Fitting a nanobody to a MmcQ/YjbR family DNA-binding protein

How does a binder grip a surface where oily side chains lie among acidic ones? Burying the oily groups pays, but stripping water from a charge is costly unless a partner takes its place. That is the problem posed by this site on a MmcQ/YjbR family DNA-binding protein from a Saprospirales bacterium. Every structure and every change in binding here comes from computation, not experiment.

The target: MDIVSFRDYVIEKKGVTEDLPFDESILAFRIGNKIFALTNLDAAEFSINLKGNPQDNITNREKYPEAVFPGYHMNKQHWNTVFPNKNLPAELFFQMVDQSFNLVYQSLPKKVRESLQK

The starting nanobody: QVQLVESGGGLVQAGDSLTLSCAASGRTSDVLYYGWFRQHPGKEREFVASIIWFLDRAYYADSVKGRFTISRDDVKNMVYLQMNSLKPEDTAVYYCAATTRIGRRTSVSRYDYWGQGTQVTVSS

In silico complex, binder last:
């Protein structure tokens, strides 16, 4: 998994946008102007910050301690820093991506969600 | 594999402008960064400019900021370096580079694909 492959997966989701919200190195992916994924383009290893259910986050961190960490510079109950290339099943990684997208999407006002379905 | 071919180098006078071109071919859809580096006589390669391909977002070394512009043509897979207000200290071999990996865009070691280089000489 690399950043270009990850981007190709998420950018095809309806309503996804991308920007550099803080500096020249942090790439954000948004749905309805809310962030669901973050990555540092200057990092030595590829990682993605993803939102997840707190119980799933605890389980995943215990089962995959080399790949799933409490979210760096984010709420640690709700966010993980995920290293998809450190013994993480690819299917689980895509499930974590989809969970992050869906959690953020469902947090949007109903009118915003309806406008994104077009 | 990505192949890169630079062109547009030459001899110019201080204060002149020059445009370098880089033609990219091969698996260009996988490229994250294109960059320009330069090598002064007897020195190591140094960062000049980079572009995040899919965002069309540029970043510059302090020594060239405001004088140089990196740009792209994604239809032709071309990367350009417009160099304005050239100085004798800009004299170097200029290299186009590309990488598919994350990493510090200013680090030579993060770029896997390199062109042959094109000489730019700025006389006083």
């Amino acid at each position: 998994m690399d950043i270009v492959s990850f981007r190709d997966y998420v950018i095809e989701k309806k309503g996804v946008t991308e920007d550099l919200p803080f500096d020249e190195s942090i790439l954000a992916f948004r749905i309805g102007n809310k962030i669901f994924a973050l990555t540092n383009l200057d990092a030595a290893e590829f990682s993605i910050n993803l939102k997840g259910n707190p119980q799933d986050n605890i389980t995943n961190r215990e089962k995959y301690p080399e790949a799933v960490f409490p979210g760096y510079h984010m709420n640690k109950q709700h966010w993980n820093t995920v290293f998809p290339n450190k013994n993480l099943p690819a299917e689980l990684f895509f499930q974590m991506v989809d969970q992050s997208f869906n959690l953020v999407y469902q947090s949007l006002p109903k009118k915003v969600r309806e406008s994104l379905q077009k | 594999q990505v192949q890169l071919v630079e062109s547009g180098g030459g001899l110019v006078q201080a204060g002149d402008s020059l445009t370098l071109s880089c033609a990219a071919s091969g698996r260009t859809s996988d490229v994250l960064y294109y960059g320009w580096f330069r090598q002064h006589p007897g020195k190591e390669r140094e960062f000049v400019a980079s572009i995040i391909w899919f965002l069309d977002r540029a970043y510059y070394a302090d020594s060239v900021k405001g004088r140089f512009t990196i740009s792209r043509d994604d239809v032709k897979n071309m990367v350009y370096l417009q160099m304005n207000s050239l100085k004798p200290e800009d004299t170097a071999v200029y290299y186009c580079a590309a990488t598919t990996r994350i990493g510090r865009r200013t680090s030579v070691s993060r770029y896997d694909y390199w062109g042959q280089g094109t000489q730019v000489t700025v006389s006083s």

Numbering runs sequentially along each chain, without an antibody scheme. Every replacement is in the nanobody, and each mutant is made from, and compared with, the best design so far, the incumbent.

What happens with I102V, in CDR3, where isoleucine rests against target I3, L41, A43, E45 and F46? The mutant is superior by the score and becomes the incumbent. Valine keeps those contacts except A43, which now forms a backbone hydrogen bond with the binder's G103. Losing a carbon may let the loop settle closer.

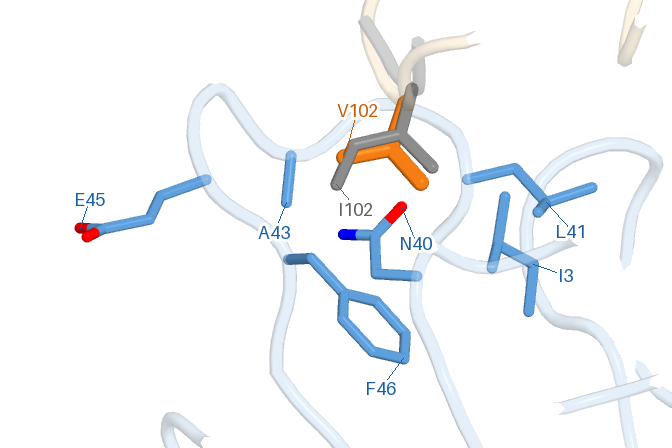
I102V beside target I3, L41, A43, E45 and F46, with the old side chain gray, the new one orange and target residues blue. The close-ups each come from a single predicted structure, whose polar contacts are dashed; the text follows the consensus of the predictions, so the two can differ.

How does I52A+L55F fare in CDR2? I52 only grazes target L20, E24 and L41, while L55 lies against E18 and L20. The predicted effect is strongly negative. No reliable bound arrangement emerges, so we cannot tell whether a cavity at 52 or crowding at 55 is responsible.

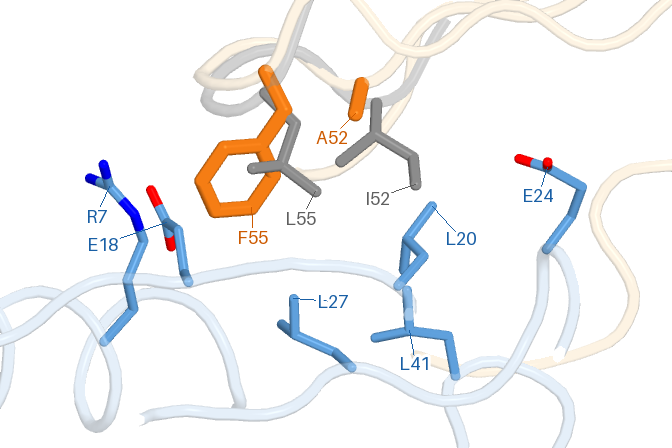
I52A+L55F laid onto the earlier design's pose, near target E18, L20, E24 and L41.

Suppose the same two residues, with the same contacts, both become valine, I52V+L55V? This is predicted to be very harmful, and the docking is again uncertain. Valine is shorter and branches nearer the backbone than leucine, so it may fall short of target L20, though the pairing leaves that open.

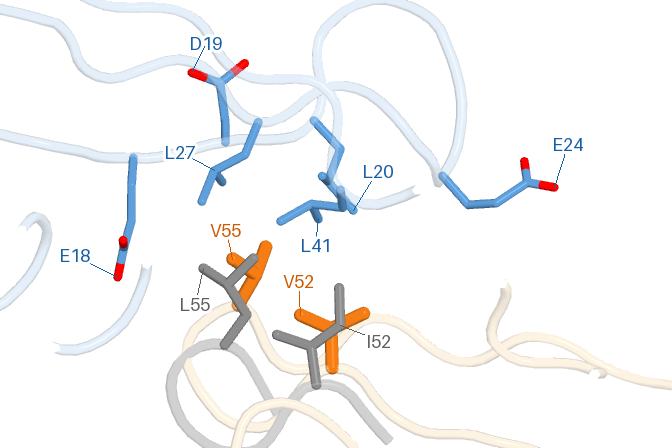
I52V+L55V near target E18, L20, E24 and L41.

What about R105F, in CDR3? The arginine leans on target E24 and donates a hydrogen bond to its backbone. By the score the mutant is far inferior, and it has no dependable pose. A phenyl ring cannot donate that bond and probably suits these acidic surroundings poorly.

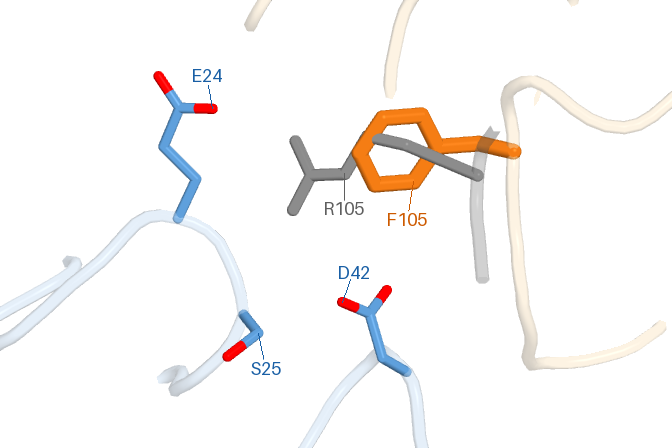
R105F near target E24, S25 and D42.

What follows from S29A+G103H? S29, in CDR1, brushes target V4, and G103 pairs its backbone with those of L41 and A43. The predicted effect is large and negative. The model cannot place the binder with assurance. Histidine may crowd the backbone pairing, but it has not been tested alone.

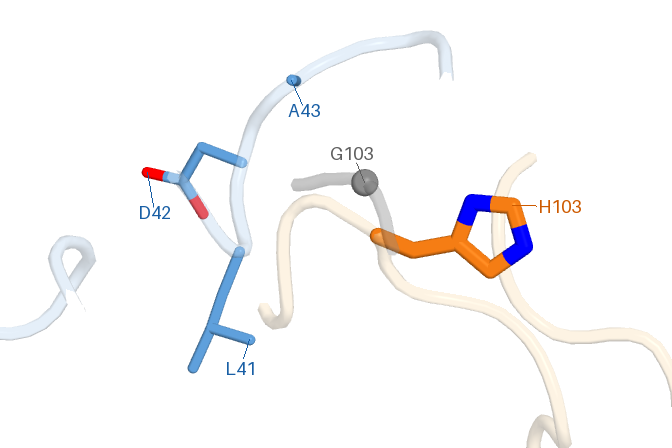
G103H laid onto the earlier design's pose, beside target L41, D42 and A43.

And F54L+Y59M, both in CDR2? The F54 ring sits against target R7, E18 and L27, whereas Y59 hardly reaches E24. The pair is predicted to be very harmful, leaving no trustworthy complex. Losing a broad, flat face at 54 is a plausible cause, although methionine may contribute.

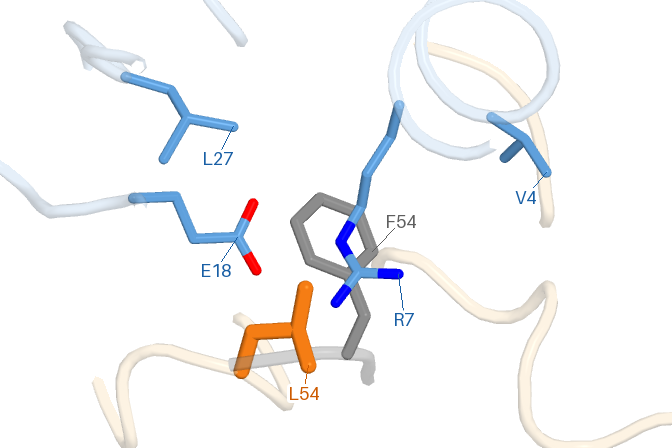
F54L near target R7, E18 and L27.

What does S29R+D30S do, at two CDR1 positions that only skim target V4? The predicted effect is positive, and this becomes the incumbent. The new residues still only skim V4, and the binder's R57 loses its salt bridge to target E24, so contacts do not explain the gain. Adding a positive charge and removing a negative one may suit an acidic target.

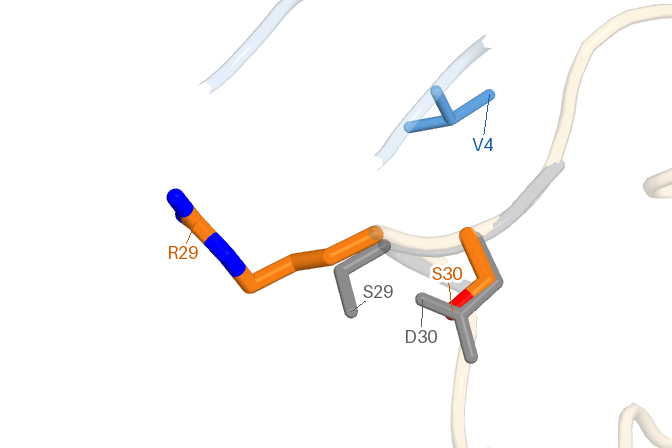
S29R+D30S near target V4.

Now consider Y59R: what comes of replacing a tyrosine that, in this incumbent, rests on target E24? The change is predicted to be harmless but no help, and is not kept. R59 finds no lasting partner. The binder's R57 regains its bridge to E24 and Y33 bonds to the L41 backbone, while R105 loses a bridge it had formed with D42. These shifts may roughly cancel.

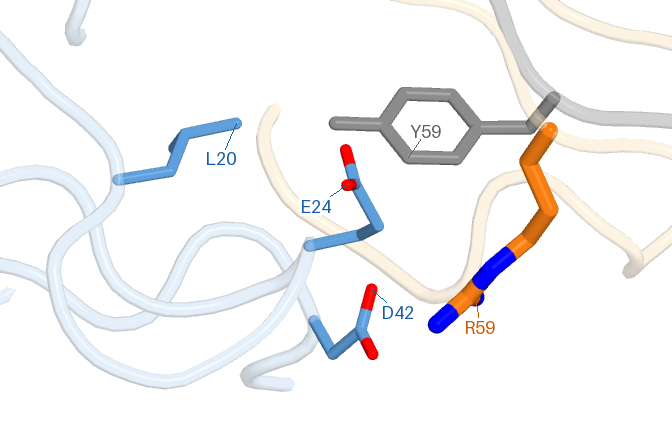
Y59R near target L20, E24 and D42.

Where does I52T+G103A lead? I52 lightly touches target L20 and L41, and G103 holds the backbone bonds to L41 and A43. The mutant is much inferior by the score, with no credible pose. Even a methyl may be too much at 103, though a polar threonine among leucines could also be costly.

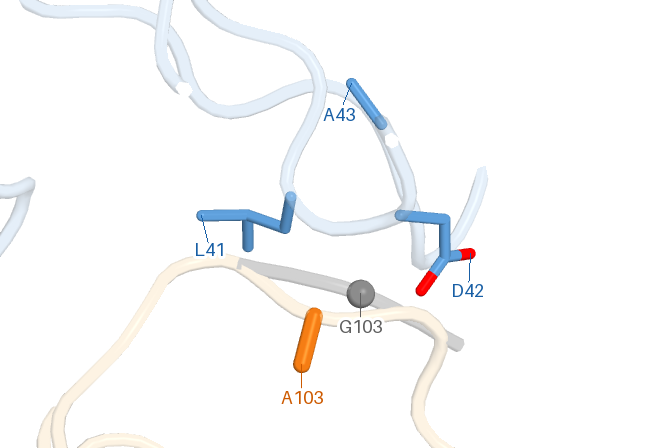
G103A beside target L41, D42 and A43.

What if the charge moves, as in Y33R+R105I? Y33, in CDR1, is at the fringe of target L41 and D42, and R105 forms a salt bridge with D42. The predicted effect is neutral, so the incumbent stays. R33 lies against L41, bonds to its backbone and takes over the D42 bridge, while I105 scarcely meets D42. Arginine at 105 is thus replaceable here, perhaps because another supplies the charge.

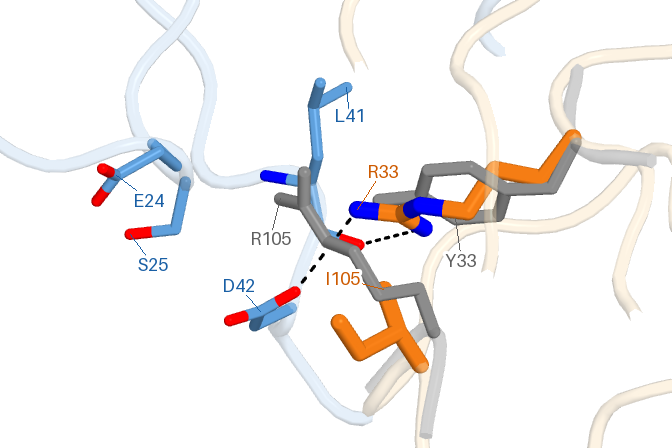
Y33R+R105I near target E24, L41 and D42.

How does the interface respond to S30T+G103S? S30 grazes target V4, and G103 bonds to L41 and A43. The score finds this mutant far inferior. T30 grazes V4 just as serine does, while S103 keeps the L41 bond and loses the one to A43. That points toward position 103, without isolating it.

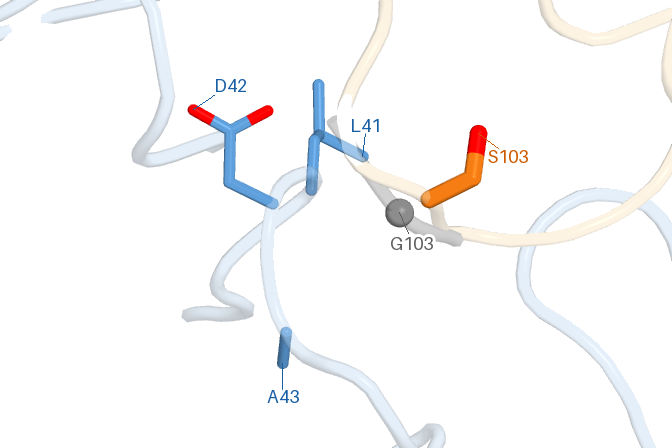
G103S beside target L41, D42 and A43.

What of larger side chains in place of that same serine near target V4 and glycine on L41 and A43, S30F+G103H? The predicted effect is strongly negative, and the binder's placement is unresolved. Every mutant that replaces G103 carries a second change, but their shared decline suggests that the loop needs glycine's small size or backbone freedom.

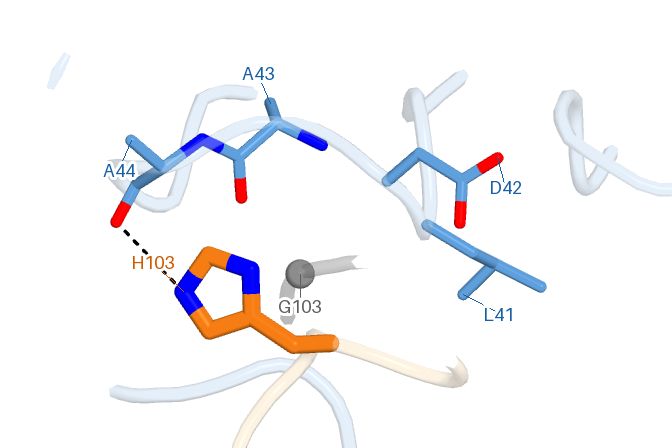
G103H beside target L41, D42, A43 and A44.

What does F54I do by itself, replacing the ring that meets target R7, E18 and L27? It is predicted to be highly harmful, and no convincing pose is found. This time the loss belongs to one replacement. Oiliness alone seems insufficient: a flat ring can probably cover L27 and lie along R7 in a way that branched chains cannot.

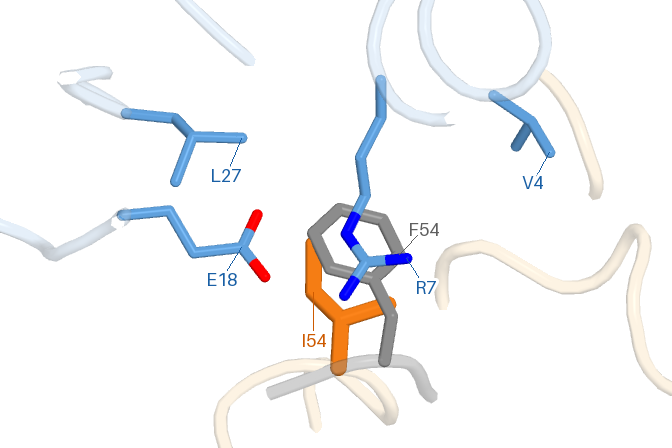
F54I near target R7, E18 and L27.

How about L55K+R104L? L55 contacts target E18 and L20, and R104, in CDR3, lies against D42. By the score the result is far inferior, with no settled binding mode. Lysine might have paired with E18, but it may cover L20 poorly, and leucine at 104 puts an oily group beside an acid. Either could matter.

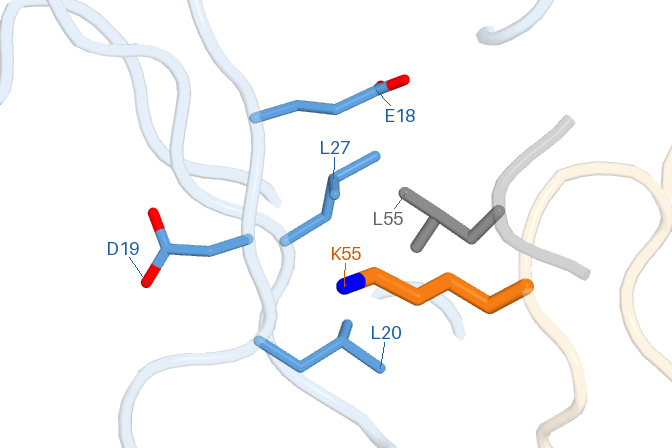
L55K near target E18, D19, L20 and L27.

What comes of Y33F+R104N, given that Y33 has little contact with target L41 and D42, while R104 rests on D42? The pair is predicted to be helpful and becomes the incumbent. F33 nestles against L41, and N104 makes a backbone-to-backbone hydrogen bond with D42. The binder's R105 adds a backbone bond to D42, and R57 recovers its bridge to E24. Closer hydrophobic contact and a better seated loop may both contribute, but we cannot divide the credit.

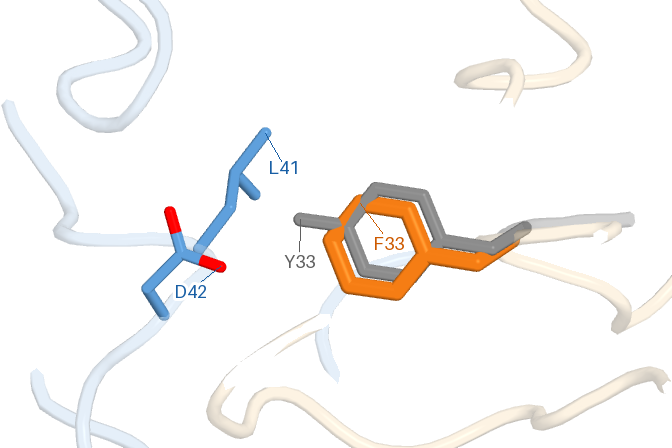
Y33F near target L41 and D42.

What does I52V do alone, with isoleucine now lying against target L41? It is predicted to be harmless, without benefit, and is not kept. Valine maintains the L41 contact, while the binder's L55 reaches L27 and R57 leans on E24. This suggests that L55V drove the loss in I52V+L55V, although the surrounding sequence has since changed.

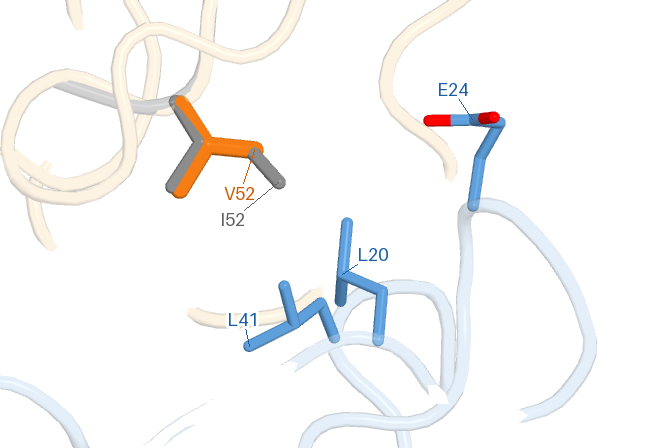
I52V near target L20, E24 and L41.

The best design overall carries S29R+D30S+Y33F+I102V+R104N. It is far superior to the start by the score, and its interface is modelled with confidence.

Its sequence: QVQLVESGGGLVQAGDSLTLSCAASGRTRSVLFYGWFRQHPGKEREFVASIIWFLDRAYYADSVKGRFTISRDDVKNMVYLQMNSLKPEDTAVYYCAATTRVGNRTSVSRYDYWGQGTQVTVSS

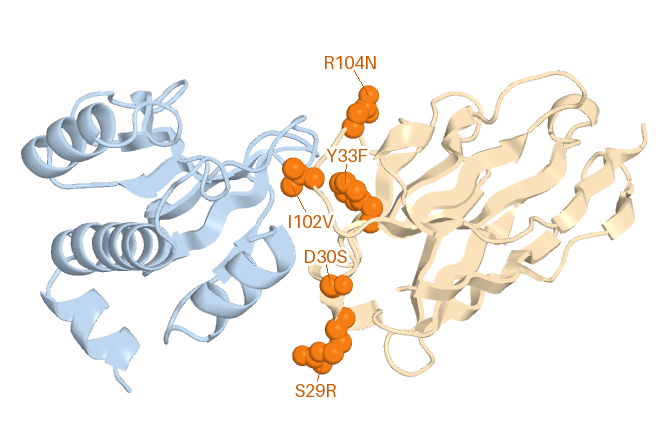
The final complex, with the target pale blue, the binder pale orange and side chains that differ from the start as orange spheres.

So what does this target want? The predictions favor a hydrophobic center, with the binder's V102 against target I3, L41, E45 and F46, L32 on I3, and F33 and isoleucine or valine at 52 on L41. Beside it they favor an aromatic ring at 54, against target R7, E18 and L27, and leucine at 55, against E18 and L20.

They also favor close backbone pairing between CDR3 and the target loop from L41 to A44, made by G103, N104 and R105, with the binder's R110 bonding to the A44 backbone. The acids are best met with positive charge: R57 for target E24, and R105 for D42, though arginine at 33 can apparently stand in. Less negative charge at 29 and 30 seems welcome, while position 59 accepts tyrosine or arginine.

The predictions argue against branched aliphatic residues at 54 and phenylalanine at 105. They also warn against any side chain at 103 and against replacing L55, although those two warnings rest on paired replacements.